Fitting a minibinder to a Microbulbifer thioredoxin

A tryptophan sits on a loop just ahead of the paired cysteines in our target, a thiol-disulfide isomerase or thioredoxin from Microbulbifer. Against that site lies a helical minibinder of 94 residues. Nothing here rests on a binding measurement: every structure and every effect is a computed prediction.

The target sequence: MTIIRSVACLWLAAAISACSDGAGELATIDGESIEPSGKVLLVNYWAEWCKPCREEIPELNHLAGGDAGVQVVGVNYDQLPAATIAAQAAKLGIEFPVLAAEPAGRWGQPRPEVLPTTFIIGADGEWRQTLVGPQTEESLRAALKQSRL

The starting binder: DDDFKELLQLFKLALHAYDNGDYYLYNYYYDEVKKMDPNVADLLDAVIKIVDDDDDDDEYLKKLREYMKDMSPSRRKKMERFLRRYRRRRRRRQ

Predicted structure:
């Protein structure tokens, strides 16, 4: 009787662990993962055909490179294969990690209708603000301050 | 239809800037829309003038139809879907 119950508990525990691990990490197109906890997360939705998206990329690159407390991640709006997204990101000069899949619903926010759109996620993993339209480093820092980040 | 996707996003950004009272940014996106399609820039101006009128959604879209006459049926349908959703969002904020 004890052996049968132990086997069932093992399978339940494995299933629970797998579900928990999937909620915390963000898989990137290069086969790595990002653990967002403990950092402010900027989630930037972009597409190759989106001129205002292309224009803000240098500002996002500079912010990402200059602030260890902030993580920037890109999301390709067209939901393309990883190899295609990688080629587009390289062409556009994106220097921050790009997610392998759209994180739809992860922060309780609807899929953006306007591009570019940037979500600000606090270090606690909670959504703080949605920024519609292209941002500068200055506007991003002002929004972080407004969100008490 | 990457050209229309870009045009529609610039159109949406113009309306977003207008709704926030950022009229310098509105003018920038208006000019970008106009560079791509002057009739769609006229549509943008027409939307701002009538979106708060006391029409139902069908009469609102009927008034805007002349600005979309040169669009393909697929493009017209996408624009009309957006214009209806945009108006409903504005009315909820009032």
């Amino acid at each position: 009787m004890t052996i049968i119950r132990s086997v069932a508990c093992l399978w339940l525990a494995a299933a629970i662990s797998a579900c928990s691990d999937g909620a915390g990490e963000l898989a990137t197109i290069d086969g790595e993962s990002i653990e967002p906890s403990g950092k402010v997360l900027l989630v930037n939705y972009w597409a190759e055909w989106c001129k205002p998206c292309r224009e803000e990329i240098p500002e996002l690159n500079h912010l990402a490179g200059g602030d260890a407390g902030v993580q920037v991640v890109g999301v390709n709006y067209d939901q393309l294969p990883a190899a295609t997204i990688a080629a587009q990101a390289a062409k556009l000069g994106i220097e921050f990690p790009v997610l392998a899949a759209e994180p739809a619903g992860r922060w309780g926010q609807p899929r953006p209708e306007v591009l570019p759109t940037t979500f600000i996620i606090g270090a606690d993993g909670e959504w703080r603000q949605t920024l519609v339209g292209p941002q500068t480093e200055e506007s991003l820092r002002a929004a972080l301050k407004q969100s008490r980040l | 239809d990457d050209d229309f996707k870009e045009l529609l996003q610039l159109f949406k950004l113009a309306l977003h800037a207008y709704d926030n009272g950022d009229y310098y940014l509105y003018n920038y996106y208006y000019d970008e829309v106009k560079k791509m399609d002057p009739n769609v820039a006229d549509l943008l101006d027409a939307v701002i003038k009538i979106v708060d009128d006391d029409d139902d959604d069908d009469e609102y879209l009927k008034k805007l139809r002349e600005y979309m006459k040169d669009m393909s049926p697929s493009r017209r349908k996408k624009m009309e879907r957006f214009l209806r959703r945009y108006r409903r969002r504005r009315r909820r904020r009032q």

The binder's first helix runs past the target's Trp49, Pro52, the loop from Glu113 to Leu115, and Val132. Its second helix reaches the target's Lys51 and Pro134, and its fifth offers two arginines to Glu113. Each variant makes one replacement in the current lead, the best design so far, and is compared with it.

Is binding impaired by Glu6→Tyr, where the binder's first-helix glutamate only grazes the target's Trp49 and Lys51? Yes, it is predicted to be impaired, and the starting design stays in front. The tyrosine does settle against Lys51, so a new contact is no guarantee of improvement. A rigid aromatic ring may be an awkward fit here.

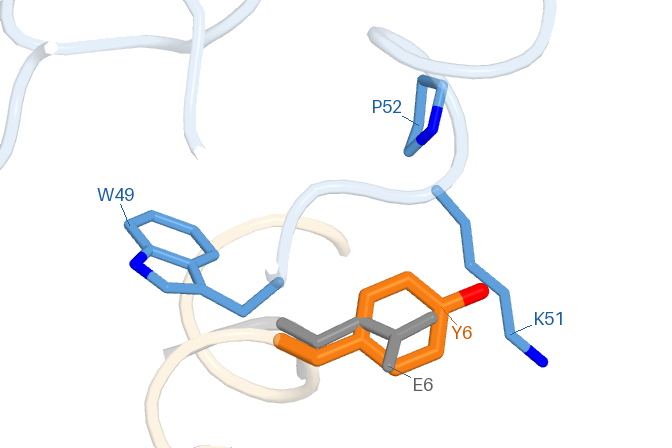
Glu6→Tyr beside the target's Trp49, Lys51 and Pro52, with the old side chain in gray, the new one in orange and target residues in blue. Each close-up shows one of several predicted models, with close polar atoms joined by dashes; the text follows the consensus of the predictions, so the two can differ.

What happens with Leu13→His, at a first-helix leucine that rests against the target's Pro52 and Val114? Predicted binding decreases, and the leucine stays. The variant cannot be placed on the target with confidence, so its contacts are unknown. A polar ring is probably a poor substitute between two nonpolar partners.

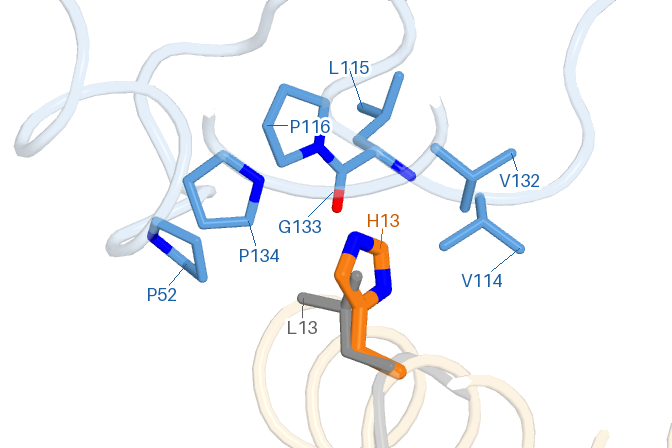
Leu13→His, laid onto the earlier design's pose, near the target's Pro52, Val114, Leu115 and Val132.

Could Tyr28→Asn, at a second-helix residue that just brushes the target's Glu55, weaken the interaction? Unlikely: it should stay similar, and the current lead is unchanged. Asparagine makes no lasting contact with the target, which suggests the tyrosine's light touch contributes little.

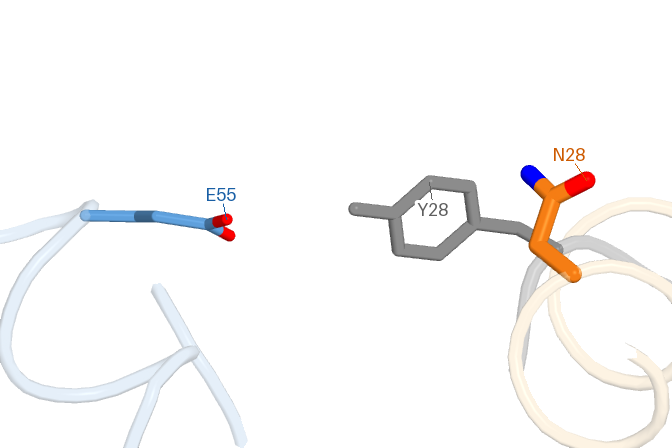
Tyr28→Asn with the target's Glu55.

Is Glu6→Asp, which shortens the binder's acid at the edge of the target's Trp49 and Lys51, a favourable change? No, it is predicted to be unfavourable and is dropped. Aspartate lies against Trp49 and hydrogen-bonds to the backbone of Lys51, so the contacts alone don't explain the loss. Its weak preference for helices, or the cost of holding a charge so near the interface, may be responsible.

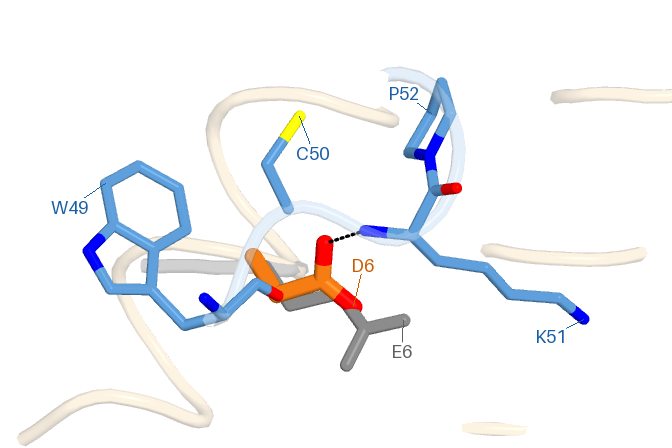
Glu6→Asp beside the target's Trp49, Cys50, Lys51 and Pro52.

Could Ala17→Tyr, at a first-helix position with no regular contact with the target, give the binder a tighter hold? Yes, a far tighter one in the prediction, and this variant becomes the current lead. The tyrosine reaches the target's Val132, Gly133 and Pro134, though only lightly. A larger side chain may cover surface that alanine leaves open, but such faint contacts don't fully account for so large a gain.

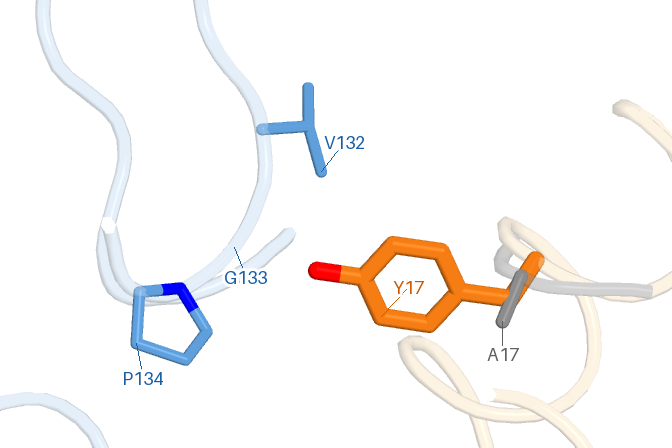
Ala17→Tyr with the target's Val132, Gly133 and Pro134.

The binder's Lys12, also in the first helix, hydrogen-bonds to the backbone of the target's Glu113 and leans on Val114. Is binding lower or higher after Lys12→Asn? It is predicted to be lower, so lysine stays. Asparagine keeps both interactions, but the binder's Gln9 loses its contact with Val114. A short polar side chain may support the packing around this loop less well.

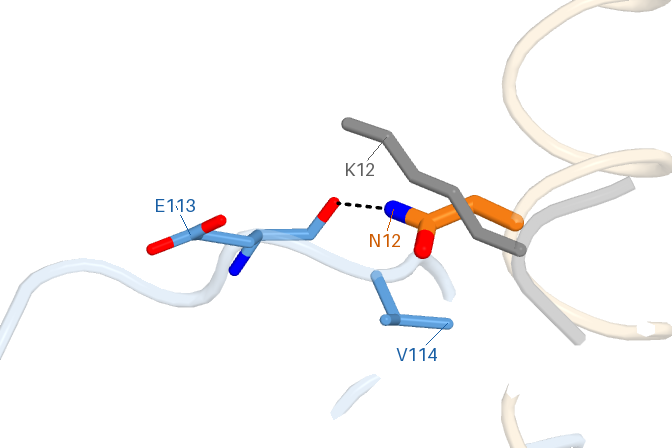
Lys12→Asn with the target's Glu113 and Val114.

Is binding impaired by Lys12→Leu, at that same lysine against the target's Glu113 and Val114? No, it is predicted to be preserved, and the current lead stands. Leucine only skims the two residues, while the binder's Gln9 picks up a hydrogen bond to the Glu113 backbone, which may compensate. The positive charge seems dispensable, and both lysine and leucine suit a helix better than asparagine does.

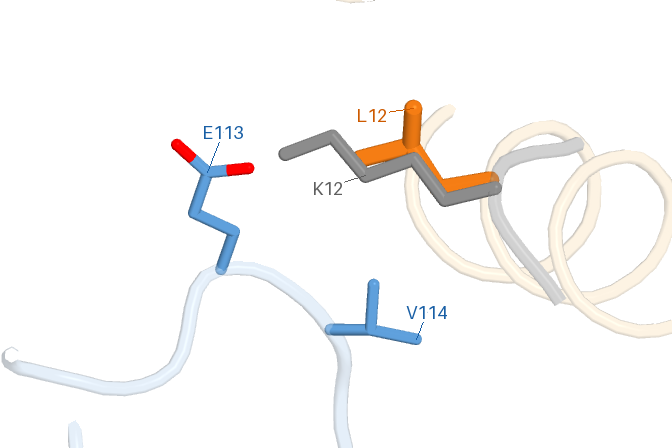
Lys12→Leu with the target's Glu113 and Val114.

Near the start of the first helix, the binder's Lys5 lies along the target's Trp49 and forms a salt bridge with Asp78. What does Lys5→Val do? Predicted binding falls sharply, and the replacement is discarded. Valine still meets Trp49, but the salt bridge is gone and the binder's Asp2 loses its own contact with the tryptophan. Lysine probably does two jobs, covering the ring with its carbon chain and pairing with the acid at its tip.

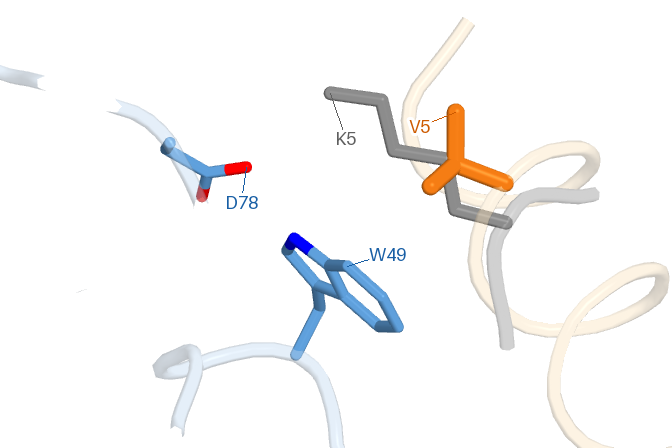
Lys5→Val with the target's Trp49 and Asp78.

Could Glu6→Leu weaken the interaction, given the glutamate's glancing contact with the target's Trp49 and Lys51? Unlikely: it should strengthen it, and the variant takes over as the current lead, carrying Tyr17 with it. Leucine nestles against Lys51, presumably along the nonpolar part of that side chain. Tyrosine made this contact too and fared worse, albeit in the starting design, so leucine's moderate size and ease in a helix may be what counts.

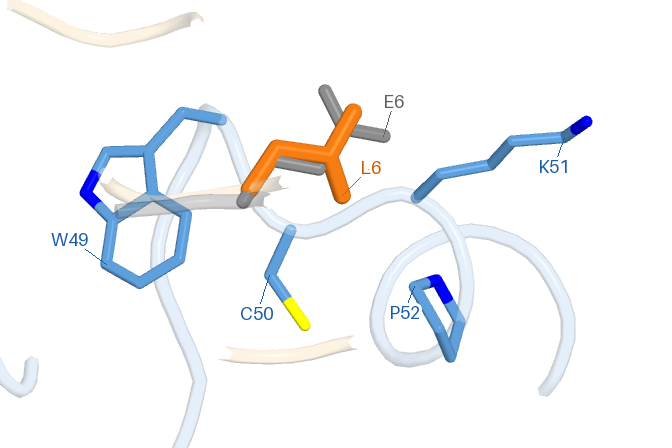
Glu6→Leu beside the target's Trp49, Cys50, Lys51 and Pro52.

Is Lys5→Arg favourable, at the binder lysine that spans the target's Trp49 and Asp78? The prediction is neutral, and lysine is retained. Arginine reproduces both the contact with the ring and the salt bridge. Set beside the valine result, this suggests that the position needs a long, positively charged side chain, and that either kind will serve.

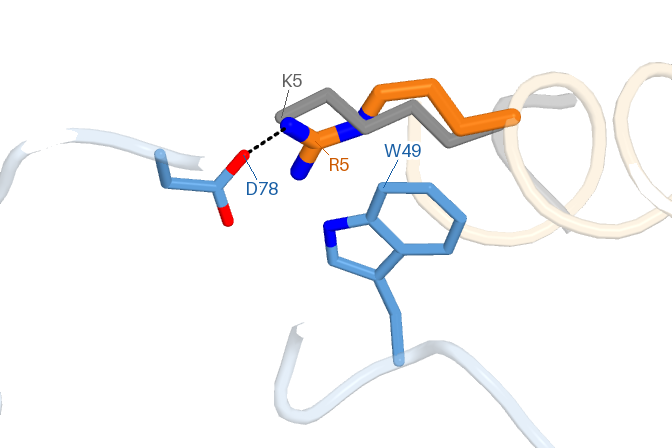
Lys5→Arg with the target's Trp49 and Asp78.

Could Asp2→Gln tighten the hold, at the tip of the first helix where the binder's aspartate sits against the target's Trp49? No, the modelled hold stays similar, and the current lead remains. Glutamine touches Trp49 as well. It also removes a negative charge near the target's Glu48, but any repulsion there seems too mild to matter.

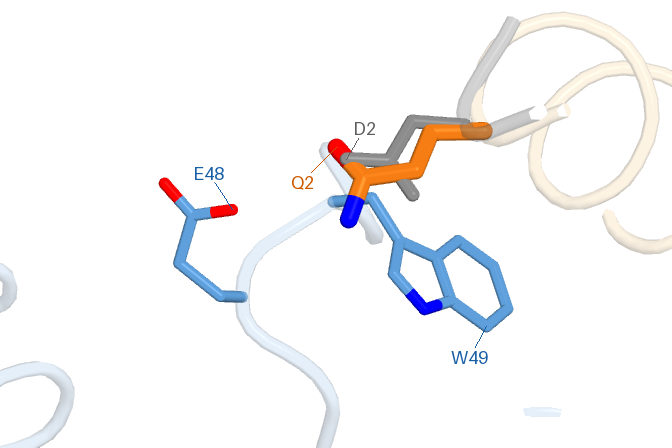
Asp2→Gln with the target's Glu48 and Trp49.

In the fifth helix, the binder's Arg85 forms a salt bridge with the target's Glu113. Is binding lower or higher after Arg85→Ser? Neither: it is computed to be essentially the same, and the replacement is not taken up. Serine hardly reaches Glu113. The binder's Arg89 pairs with the same glutamate, which may make one of the two bridges expendable.

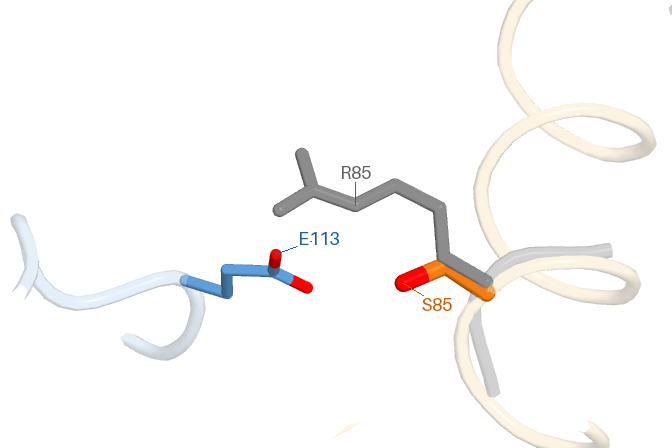
Arg85→Ser with the target's Glu113.

The binder's Gln9, midway along the first helix, contacts the target's Trp49, Val114 and Leu115 and hydrogen-bonds to the Leu115 backbone. Is binding impaired by Gln9→Asn? Not at all; it is predicted to be enhanced, and Asn9 joins Leu6 and Tyr17 in the current lead. Asparagine keeps Trp49, Leu115 and the hydrogen bond but gives up Val114, and the salt bridge from the binder's Glu32 to the target's Lys51 also goes. Those losses don't explain a gain. Perhaps the shorter amide makes the same hydrogen bond with less strain.

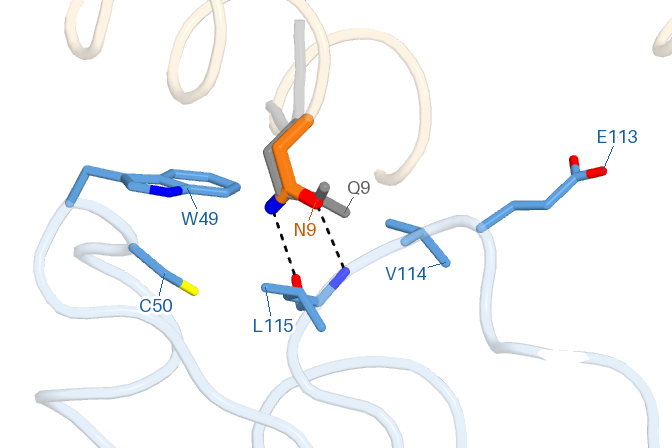
Gln9→Asn among the target's Trp49, Cys50, Glu113, Val114 and Leu115.

What comes of Arg89→Lys, at the other fifth-helix arginine paired with the target's Glu113? Predicted binding stays put, and so does the current lead. Lysine maintains the salt bridge, so either basic residue appears adequate. Elsewhere, the binder's Glu32 regains its bridge to the target's Lys51 while Leu6 loses touch with that lysine, two shifts that may offset each other.

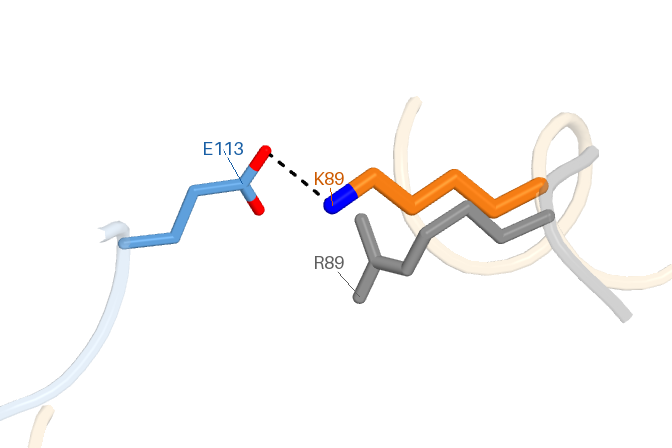
Arg89→Lys with the target's Glu113.

Could Tyr17→Met weaken the interaction, where the binder's tyrosine lightly meets the target's Val132, Gly133 and Pro134? Probably not: it is expected to stay similar, and tyrosine is kept. Methionine retains only a faint contact with Val132. The advantage over alanine therefore seems to need neither an aromatic ring nor a hydroxyl group.

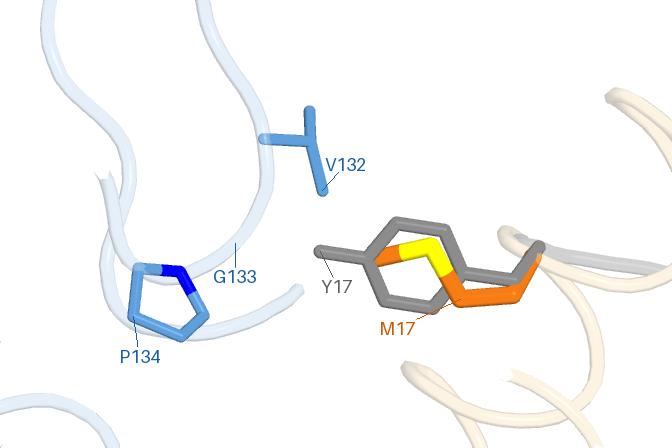
Tyr17→Met with the target's Val132, Gly133 and Pro134.

Is Phe82→Met a favourable change, at a fifth-helix residue on the fringe of the target's Glu113? It is predicted to neither help nor harm, and is not carried forward. Methionine has no consistent contact with the target, so this position probably matters little to the interface.

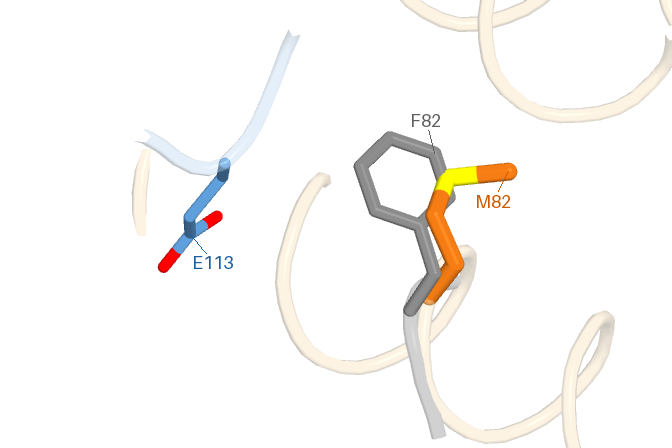
Phe82→Met with the target's Glu113.

Could Tyr17→Trp, a bigger ring in place of the one skimming the target's Val132, Gly133 and Pro134, give a tighter hold? No, the predicted hold is about the same, and tyrosine stays. Tryptophan just grazes Val132, and the binder's Tyr29 loses its contact with Pro134. With three large side chains performing alike, the likely requirement is bulk, with no reward for going beyond tyrosine.

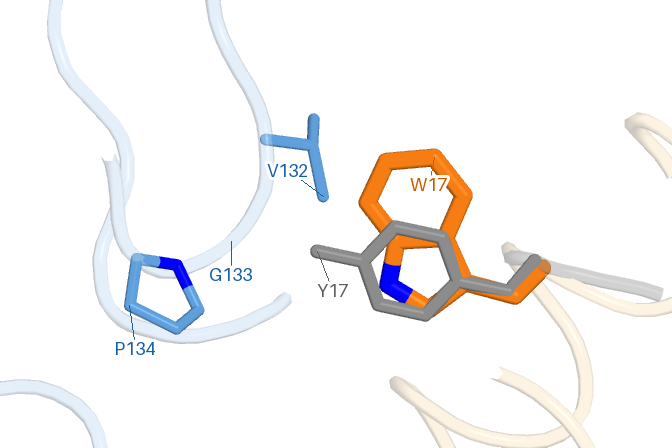
Tyr17→Trp with the target's Val132, Gly133 and Pro134.

The best design overall is thus the starting binder with Glu6→Leu + Gln9→Asn + Ala17→Tyr. It is predicted to bind far better than the start, and its interface is modelled with confidence.

Its sequence: DDDFKLLLNLFKLALHYYDNGDYYLYNYYYDEVKKMDPNVADLLDAVIKIVDDDDDDDEYLKKLREYMKDMSPSRRKKMERFLRRYRRRRRRRQ

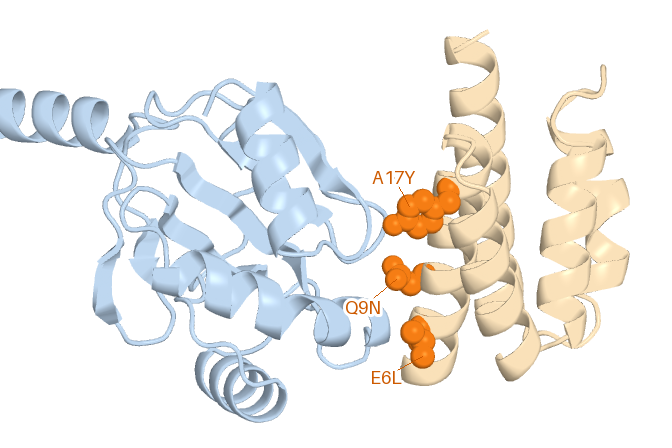
The final complex, with the target in pale blue, the binder in pale orange and the side chains that differ from the start as orange spheres.

So what does this target want? The predictions favour an interface carried by the binder's first helix. Position 5 needs a long basic side chain, lysine or arginine, to cover the target's Trp49 and reach Asp78. Position 6 does best with leucine against the target's Lys51, and position 9 with asparagine, which hydrogen-bonds to the Leu115 backbone. Position 12 accepts lysine or leucine beside the target's Glu113 and Val114, while position 13 prefers leucine to histidine against Pro52 and Val114. Position 17 wants a large, mostly nonpolar side chain near the target's Val132, whether tyrosine, methionine or tryptophan.

The binder's Leu10, His16 and Tyr29 also meet the target, at Pro52, Val132 and Pro134 respectively, but remain untested. Binder positions 2, 28, 82, 85 and 89 each tolerate the single replacement tried. The predictions argue most strongly against valine at position 5 and alanine at 17, and also against tyrosine or aspartate at 6, asparagine at 12 and histidine at 13.